# Side-chain changes in a minibinder against a cassava Bet v I-family protein

The target was a Bet v I/Major latex protein domain-containing protein from *Manihot esculenta*, possibly a single domain of it.

Target sequence: MALSGKLETEVEVKVSADKAFGIFKGQMHQLPNIAPDIVHKAEIHEGNWETPGSIKHWNYTIDGNVLSLKEKVEKIDEENKSITFKIVDGEVLKLYKNMKVTVQVTAKNEETSFMKMIIDYEKAKEDSADPHSYLEFGTKVFQYIENHLLKA

Starting binder sequence: MLRIIYRLIEFQAEELLRKGFIRSFKIERDDDGVSISLRLRRNAFSEEGREMRRILYELADEYNRLQ

In silico complex, binder last:
Amino acid sequence: MALSGKLETEVEVKVSADKAFGIFKGQMHQLPNIAPDIVHKAEIHEGNWETPGSIKHWNYTIDGNVLSLKEKVEKIDEENKSITFKIVDGEVLKLYKNMKVTVQVTAKNEETSFMKMIIDYEKAKEDSADPHSYLEFGTKVFQYIENHLLKA
Amino acid sequence: MLRIIYRLIEFQAEELLRKGFIRSFKIERDDDGVSISLRLRRNAFSEEGREMRRILYELADEYNRLQ
């Protein structure tokens, strides 16, 4: 049984890469307004929303459970429109160690882009499931972001 | 048993593709287990698309549990 793993998925969205990446880069504080049924709170713990090394505190619902976590922005690559978050605290760490989430946006054309989510993780216990629910949570967030941007 | 589950994983992924829920899939299998990557179409978020993807992930979890 493998303890280390990587999940990824990609969603096409009808918004430009710049607009989509702009949300992840500096507008994540809006997620409780954008996706209120699954993201309930977003707070800056250290730094600001656009700074590598900043720590963010989230309250969210996954599989019917209300949980919290803290993540640290590990890397922002503006040229490739990619951000990597390391999970540093939360109930999720009882299941997964060394969990990192990477979001990357690539353009399809001027008005359409792809949002990719990559989860790198190590299972804390051999009998734990892979974090498919977190991957699905992320795709729901991507859809909410698309809907938000299309209304603007 | 693992061989049968793997064939079910392949079948489920192909059905997602045939029904137009995904643009493509990638199934990687090694000594440590199986992993699945999907490129989703918009209709993947329908009730049927979500259920079919849930089934695929459950099969992958079962494969990895038995590995």
């Amino acid at each position: 049984m493998a303890l280390s793993g990587k999940l990824e998925t990609e969603v096409e969205v009808k918004v430009s890469a710049d607009k989509a990446f702009g949300i992840f880069k500096g507008q994540m504080h809006q997620l409780p307004n954008i996706a209120p049924d699954i993201v309930h709170k977003a707070e800056i713990h250290e730094g600001n929303w656009e700074t590598p090394g900043s720590i963010k505190h989230w309250n969210y619902t996954i599989d019917g459970n209300v949980l919290s976590l803290k993540e640290k922005v590990e890397k922002i690559d503006e040229e490739n429109k990619s951000i990597t978050f390391k999970i540093v605290d939360g109930e999720v760490l009882k299941l997964y160690k060394n969990m990192k989430v990477t979001v990357q946006v690539t353009a399809k054309n001027e008005e359409t882009s792809f949002m990719k989510m990559i989860i790198d993780y190590e299972k804390a216990k051999e009998d734990s499931a892979d974090p498919h629910s977190y991957l699905e949570f992320g795709t729901k967030v991507f859809q909410y972001i698309e809907n938000h941007l299309l209304k603007a | 048993m693992l061989r049968i589950i793997y064939r079910l994983i392949e079948f489920q992924a192909e059905e997602l593709l045939r029904k137009g829920f995904i643009r493509s899939f990638k199934i990687e299998r090694d000594d440590d287990g199986v992993s699945i990557s999907l490129r989703l179409r918009r209709n993947a978020f329908s009730e049927e698309g979500r259920e079919m993807r849930r089934i695929l992930y459950e099969l992958a979890d079962e494969y990895n549990r038995l590995q």

All structures and shifts in binding described here were computed, and none was checked by experiment.

## The second strand and neighbouring positions

Under Leu40Gln, Phe45Glu, Arg50Glu and Asn64Tyr, the predicted interface became weaker than that of the starting design. Leu40, in the binder's second strand, had paired its backbone with target Glu10, while loop residue Phe45 had rested against target Val11, Thr139 and Gln143. In the second helix, Arg50 had lain near the like-charged target Lys140, and Asn64 had hydrogen-bonded to target Asp130. The mutant could not be placed reliably, but replacing hydrophobic side chains with polar ones was a plausible cost.

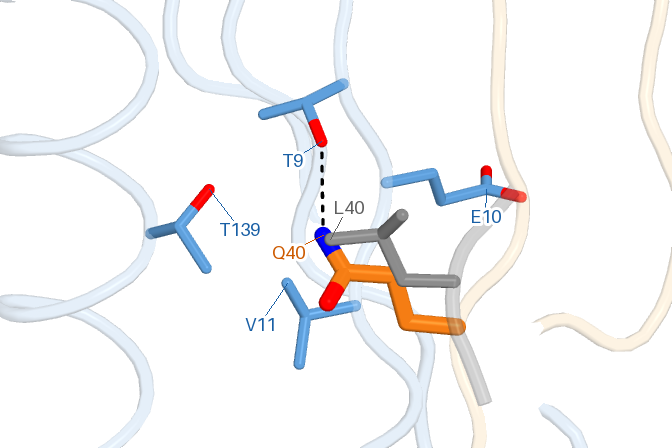
Leu40Gln beside target Thr9, Glu10, Val11 and Thr139, with the old side chain gray, the new one orange and target residues blue. In every panel, a dashed line is a polar contact in that particular model; the discussion ignores those that don't recur across predictions.

After Arg39Lys and Arg50Gln, the binder was predicted to bind more tightly, and this mutant became the running best. Lys39 still lay against target Glu10 but lacked the arginine's salt bridge. Instead, Arg23 on the binder's first strand bridged to Glu10, touched target Phe114 and no longer approached target Lys108. Gln50 made no lasting contact, so any benefit from it may have been relief from repulsion by target Lys140.

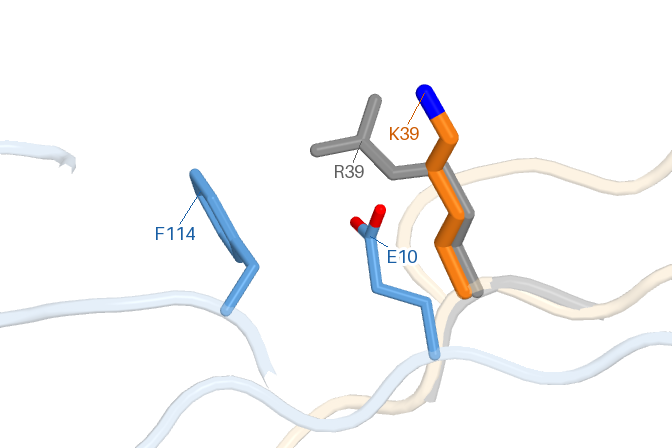
Arg39Lys with target Glu10 and Phe114.

The Ser35Lys, Leu38Ala and Leu40Ile substitutions, all in the second strand, reduced predicted affinity. Ser35 had only grazed target Lys6, Leu38 had made backbone hydrogen bonds with target Thr9 and Glu10, and Leu40 had also reached target Val11 and Thr139. No dependable complex emerged. Backbone bonds need no particular side chain, so altered packing or a new positive charge beside Lys6 seemed likelier causes.

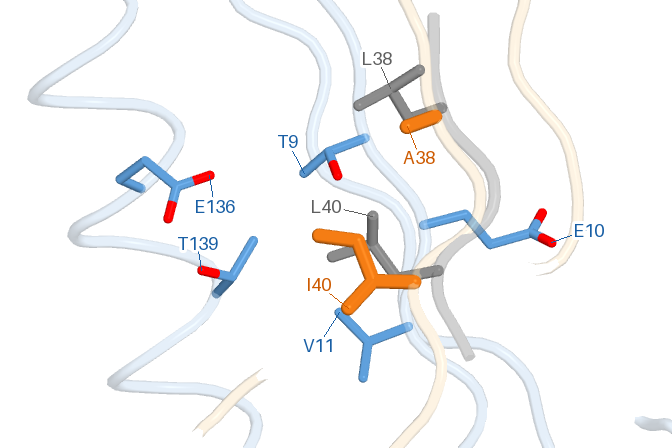
Leu40Ile and Leu38Ala near target Thr9, Glu10, Val11 and Thr139.

With Asp32Leu and Asp61Ile in place, the target was predicted to be engaged far worse than by the running best. Asp32, in a loop, had touched target Ala2. Asp61, in the second helix, had lain on target Ala129 and hydrogen-bonded to target His132 and the backbone of Asp130. Isoleucine cannot make such side-chain bonds, which may explain why no clear binding mode was found.

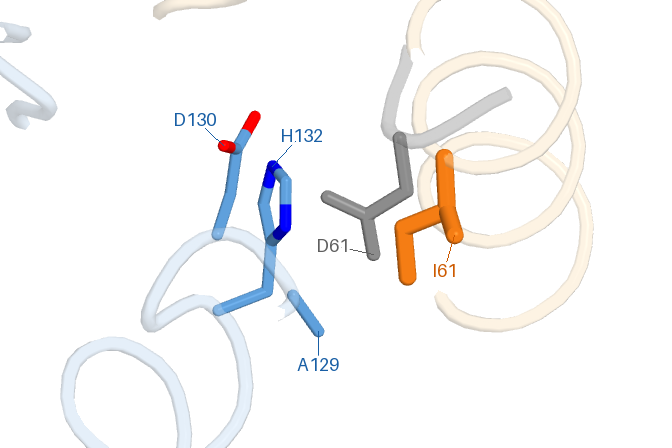
Asp61Ile with target Ala129, Asp130 and His132.

With Leu2Lys, Arg7Leu, Lys39Gly and Glu51Arg in place, computed binding fell and the binder's position became uncertain. Of the original residues, only Lys39 had touched the target consistently, at Glu10. Glycine removes that side chain and tends to destabilize strands, although the three helical changes could also have disturbed the binder's fold.

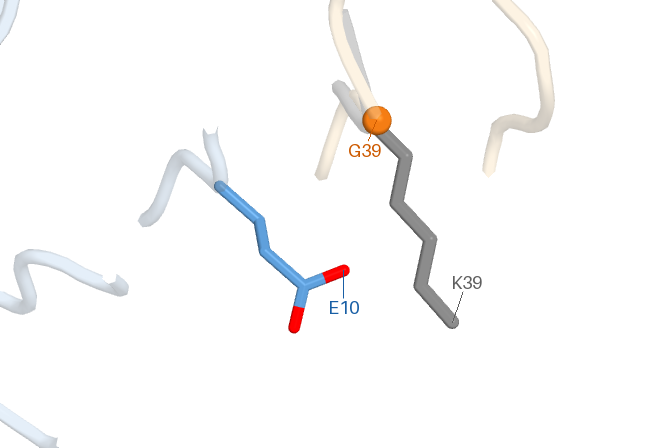
Lys39Gly beside target Glu10.

## Contacts with the target's strand and helix

Under Ser35Asp and Tyr57Phe, the modelled interface became much weaker, with no trustworthy arrangement of the chains. Ser35 had been marginal, whereas Tyr57, in the second helix, had lain against His132, Leu135 and Glu136 of the target's helix. Phenylalanine keeps the ring but lacks the hydroxyl, which might suit this partly polar surface, though no hydrogen bond from it had been seen.

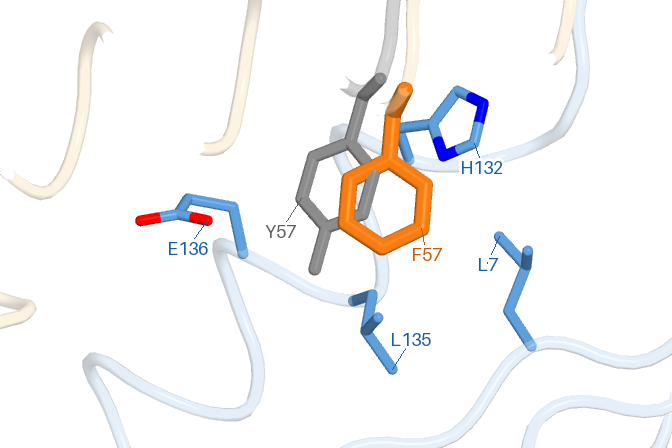
Tyr57Phe with target Leu7, His132, Leu135 and Glu136.

After Ser37Pro, Leu38Tyr, Phe45Ala and Arg65Lys, the binder was expected to bind far more loosely. Ser37 had contacted target Glu8, Leu38 had paired with the target's strand, and helical Arg65 had just brushed target Met1 and Asp127. No reliable complex was obtained. Proline fits poorly within a strand, tyrosine may have crowded the junction, and alanine could not cover the patch occupied by Phe45.

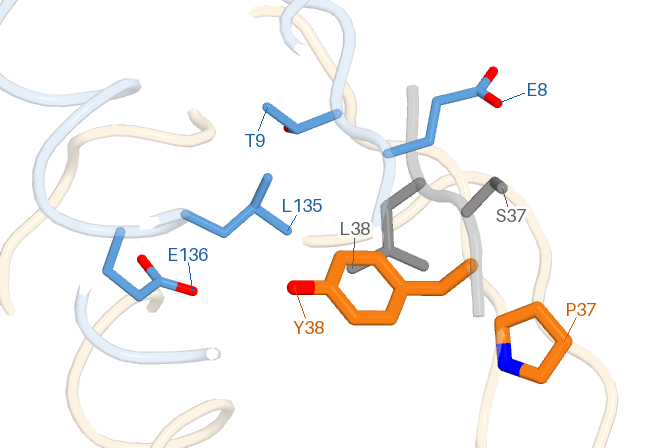
Leu38Tyr and Ser37Pro near target Glu8, Thr9, Leu135 and Glu136.

The Ser35Asp, Phe45Met, Arg54Glu and Gln67Val substitutions enhanced predicted affinity and were carried forward. Asp35 lay against target Lys6 and hydrogen-bonded to its backbone, and binder Ile36 and Leu38 gained backbone bonds with target Glu8. Terminal Val67 paired with the backbone of target Met1. Met45 kept target Thr139 and Gln143 but lost Val11, and Glu54 stayed clear of the target. Binder Asp32 left target Ala2, while Asp61 traded its bond to target His132 for closer contact with Asp130. Fuller strand pairing probably outweighed the losses, and the presence of Asp35 here cast suspicion on Tyr57Phe in the earlier pair.

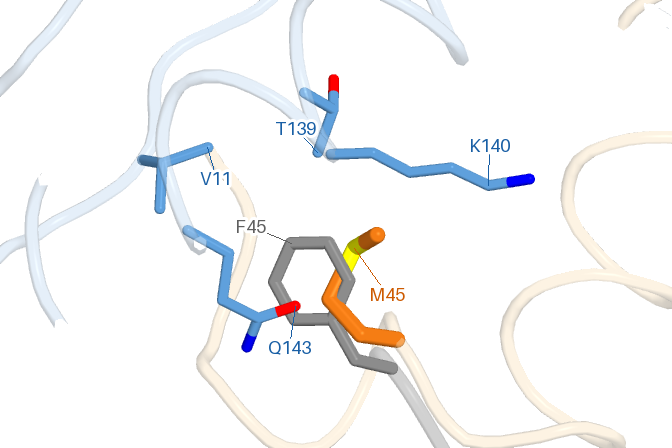
Phe45Met with target Val11, Thr139, Lys140 and Gln143.

## The loop before the second helix and its neighbours

With Arg41Asn, Met45Phe and Arg53Lys in place, modelled engagement of the target was far poorer than for the running best. Loop residue Arg41 had made no persistent contact, Met45 had covered target Thr139 and Gln143, and helical Arg53 had formed a salt bridge with target Glu136. The mutant gave no dependable complex, and the earlier contacts did not explain so large a loss, since phenylalanine had fitted before and lysine retains the charge.

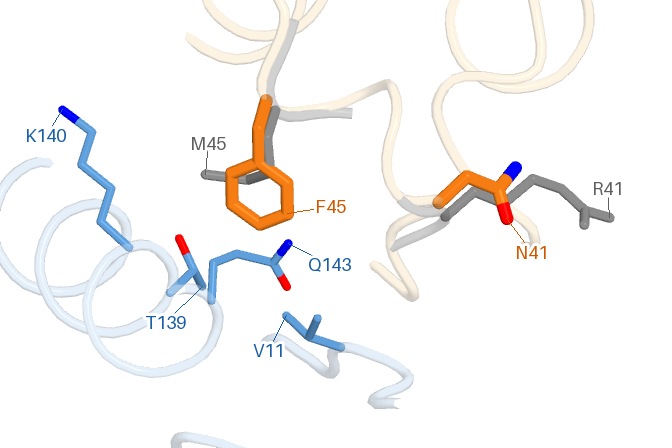
Met45Phe and Arg41Asn, with target Val11, Thr139, Lys140 and Gln143.

With Arg53Asn, Asp61Glu and Val67Leu in place, expected binding fell sharply and the binding mode was unresolved. Asparagine could not maintain the salt bridge to target Glu136. Asp61 had by then bridged to target Lys123 while bonding to the backbone of Asp130, an arrangement that the longer glutamate may have strained. Val67 had bonded to target Met1 through its backbone, which leucine could in principle also do.

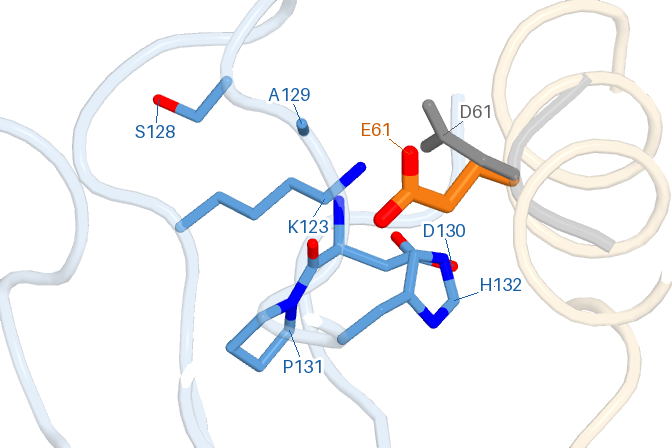
Asp61Glu, laid onto the earlier design's pose, near target Lys123, Ala129, Asp130 and His132.

Under Arg23Lys and Met45Phe, the predicted interface became far weaker, and the binder could not be positioned with confidence. Arg23 had bridged to target Glu10 while lying on Phe114. Lysine is shorter and lacks the flat guanidinium group, so it may have been unable to do both. Phenylalanine in place of Met45 was a less obvious liability, having appeared in an earlier running best.

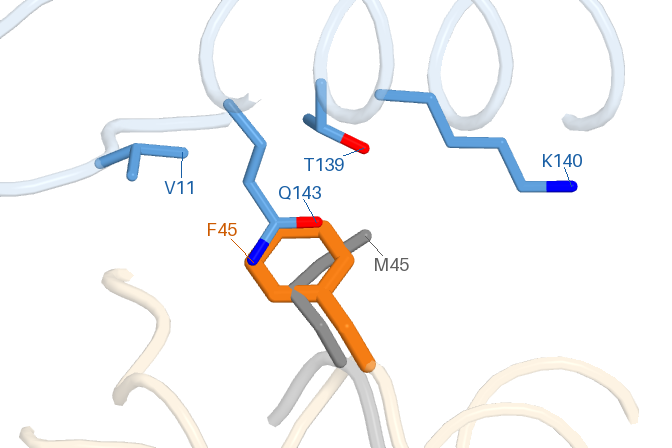
Met45Phe beside target Val11, Thr139, Lys140 and Gln143.

After Met45Phe, Met52Gln and Arg53Lys, the binder was predicted to hold the target more tightly, giving a new running best. Phe45 regained target Val11 alongside Thr139 and Gln143, Lys53 preserved the salt bridge to target Glu136, and helical Gln52, like the methionine, stayed off the target. Binder Arg42 gained a hydrogen bond to the backbone of target Glu12, while Leu40 lost touch with Val11. Phe45 and Lys53 were thus acceptable, which implicated Arg41Asn and Arg23Lys in the earlier losses, unless Gln52 supplied something those mutants lacked.

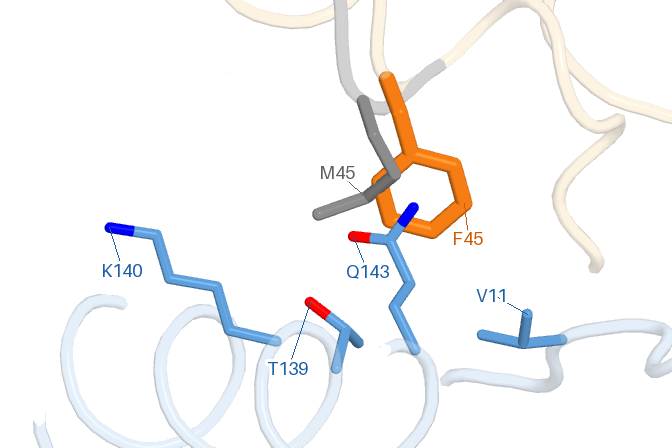
Met45Phe among target Val11, Thr139, Lys140 and Gln143.

## The paired strand and its flanks

The Asp35His and Leu40Arg substitutions greatly reduced predicted affinity, leaving no credible complex. Asp35 had hydrogen-bonded to the backbone of target Lys6, and histidine gives up the negative charge beside that lysine. Leu40 had paired with target Glu10, and arginine may have been too long and polar for the junction between the target's strand and helix.

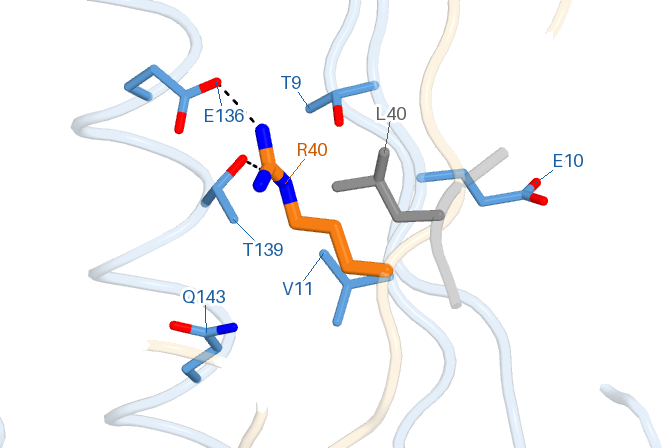
Leu40Arg near target Thr9, Glu10, Val11, Glu136 and Thr139.

With Ser37Asn and Arg42Asn in place, the target was expected to be engaged much worse than by the running best. Ser37 had hydrogen-bonded to target Glu8. Loop residue Arg42, despite the nearby positive charge of target Lys14, had reached both the backbone of target Glu12 and the carboxylate of Glu146. The mutant's placement was uncertain, but a short, neutral asparagine was unlikely to span those partners.

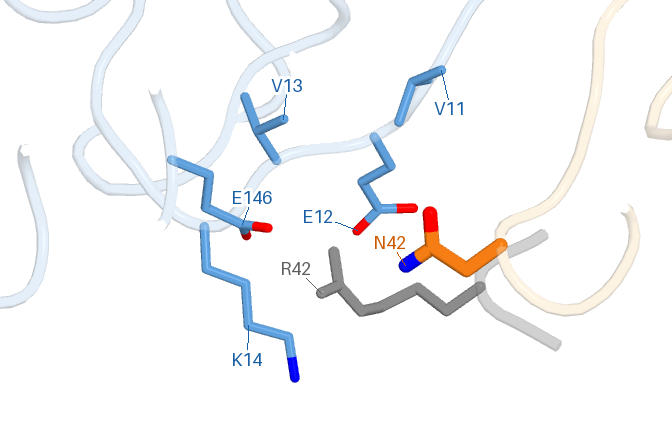
Arg42Asn with target Val11, Glu12, Val13, Lys14 and Glu146.

With Arg42Gln, Phe45Tyr and Asn64Arg in place, computed binding dropped steeply, without a well-defined complex. Glutamine again removed the charge facing target Glu146, and tyrosine added a hydroxyl to the ring lying on target Val11, Thr139 and Gln143. Asn64 had hydrogen-bonded to target Asp130. Arginine might complement that charge, but perhaps lacked room near target Lys123.

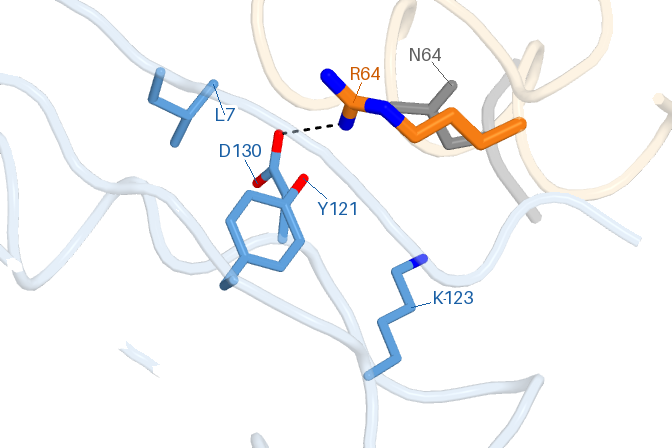
Asn64Arg with target Leu7, Tyr121, Lys123 and Asp130.

Under Asp32Asn, Asp35Trp, Arg42Tyr and Tyr57His, the modelled interface became much weaker and its geometry unreliable. Asp32 had scarcely reached target Ala2, so the other changes were more suspect. Tryptophan put bulk where Asp35 had bonded to target Lys6, tyrosine could not form the salt bridge to target Glu146, and histidine offered a smaller ring to target His132 and Leu135.

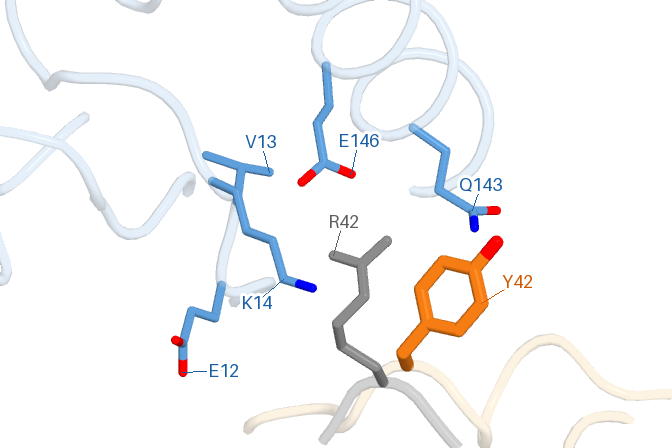
Arg42Tyr near target Glu12, Lys14, Gln143 and Glu146.

After Arg23Lys, Lys39Ala and Leu40Phe, the binder was predicted to bind far more loosely, and no convincing complex formed in the model. All three original residues had met target Glu10, through a salt bridge, side-chain packing and backbone pairing respectively. The changes may have eroded this cluster together, with phenylalanine also crowding the strand junction.

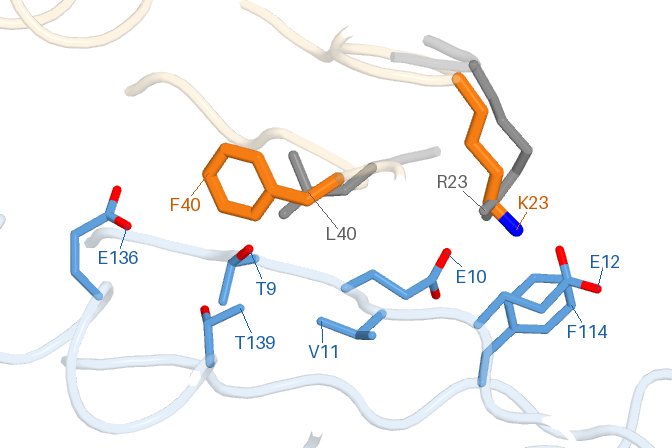
Leu40Phe and Arg23Lys near target Glu10, Val11, Phe114 and Thr139.

## Outlying positions in the loop and second helix

The Asn43Ser and Glu62Leu substitutions enhanced predicted affinity and were retained. Neither position, in the loop and second helix respectively, held a lasting target contact before or after, and binder Asp61 merely lost its contact with target Ala129. The contacts did not explain the gain, which may have arisen within the binder.

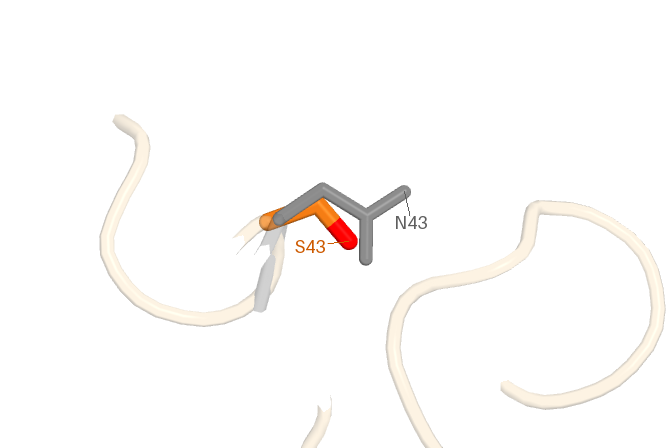
Asn43Ser, with no target residue close enough to be drawn.

With Glu51Ala, Ile55Arg and Leu56Phe in place, predicted engagement of the target was better than for the running best, which this mutant replaced. These second-helix positions remained away from the target, yet binder Ile36 gained backbone pairing with target Lys6 and contact with Leu7. Repacking of the helix may have seated the strand more fully.

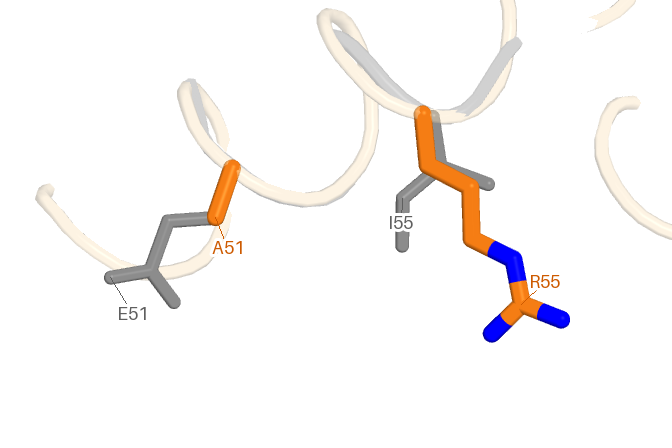
Glu51Ala and Ile55Arg, with no target residue near enough to be drawn.

## What the target favored

This last mutant was the best overall, with a confidently modelled interface and far better predicted binding than the starting design.

Final binder sequence: MLRIIYRLIEFQAEELLRKGFIRSFKIERDDDGVDISLKLRRSAFSEEGQAQKERFYELADLYNRLV

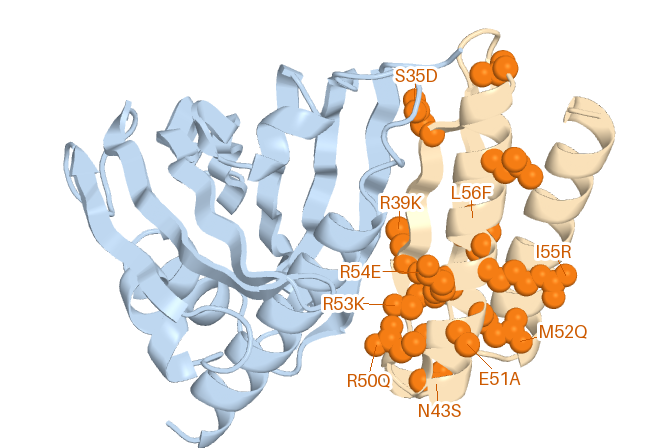
The whole final complex, with the target pale blue, the binder pale orange and side chains that differ from the start as orange spheres.

Because every mutant combined changes, the preferences at individual positions remained inferences. The predictions chiefly favored an unbroken binder strand, with Ile36, Leu38 and Leu40 pairing along target Lys6 to Glu10. Along it they favored aspartate at 35, a small hydroxyl side chain at 37, and leucine at 38 and 40. Target Glu10 was best served by binder Arg23, with Lys39 alongside.

Against the target's helix, the predictions favored arginine at binder position 42 for Glu146, a hydrophobic phenylalanine or methionine at 45 for Thr139 and Gln143, a positive charge at 53 for Glu136, and tyrosine at 57 for His132 and Leu135. Neutral glutamine suited position 50, near target Lys140. Short polar side chains at 61 and 64 suited target Asp130, and the binder's C-terminal backbone held target Met1 and Ala2.

Changes to avoid, judging from the mutants with weaker predicted binding, were proline or glycine in the pairing strand, replacement of Leu40 or Asp61, a small or polar residue at 45, loss of arginine at 23 or 42, and possibly loss of Arg41 or of the Tyr57 hydroxyl.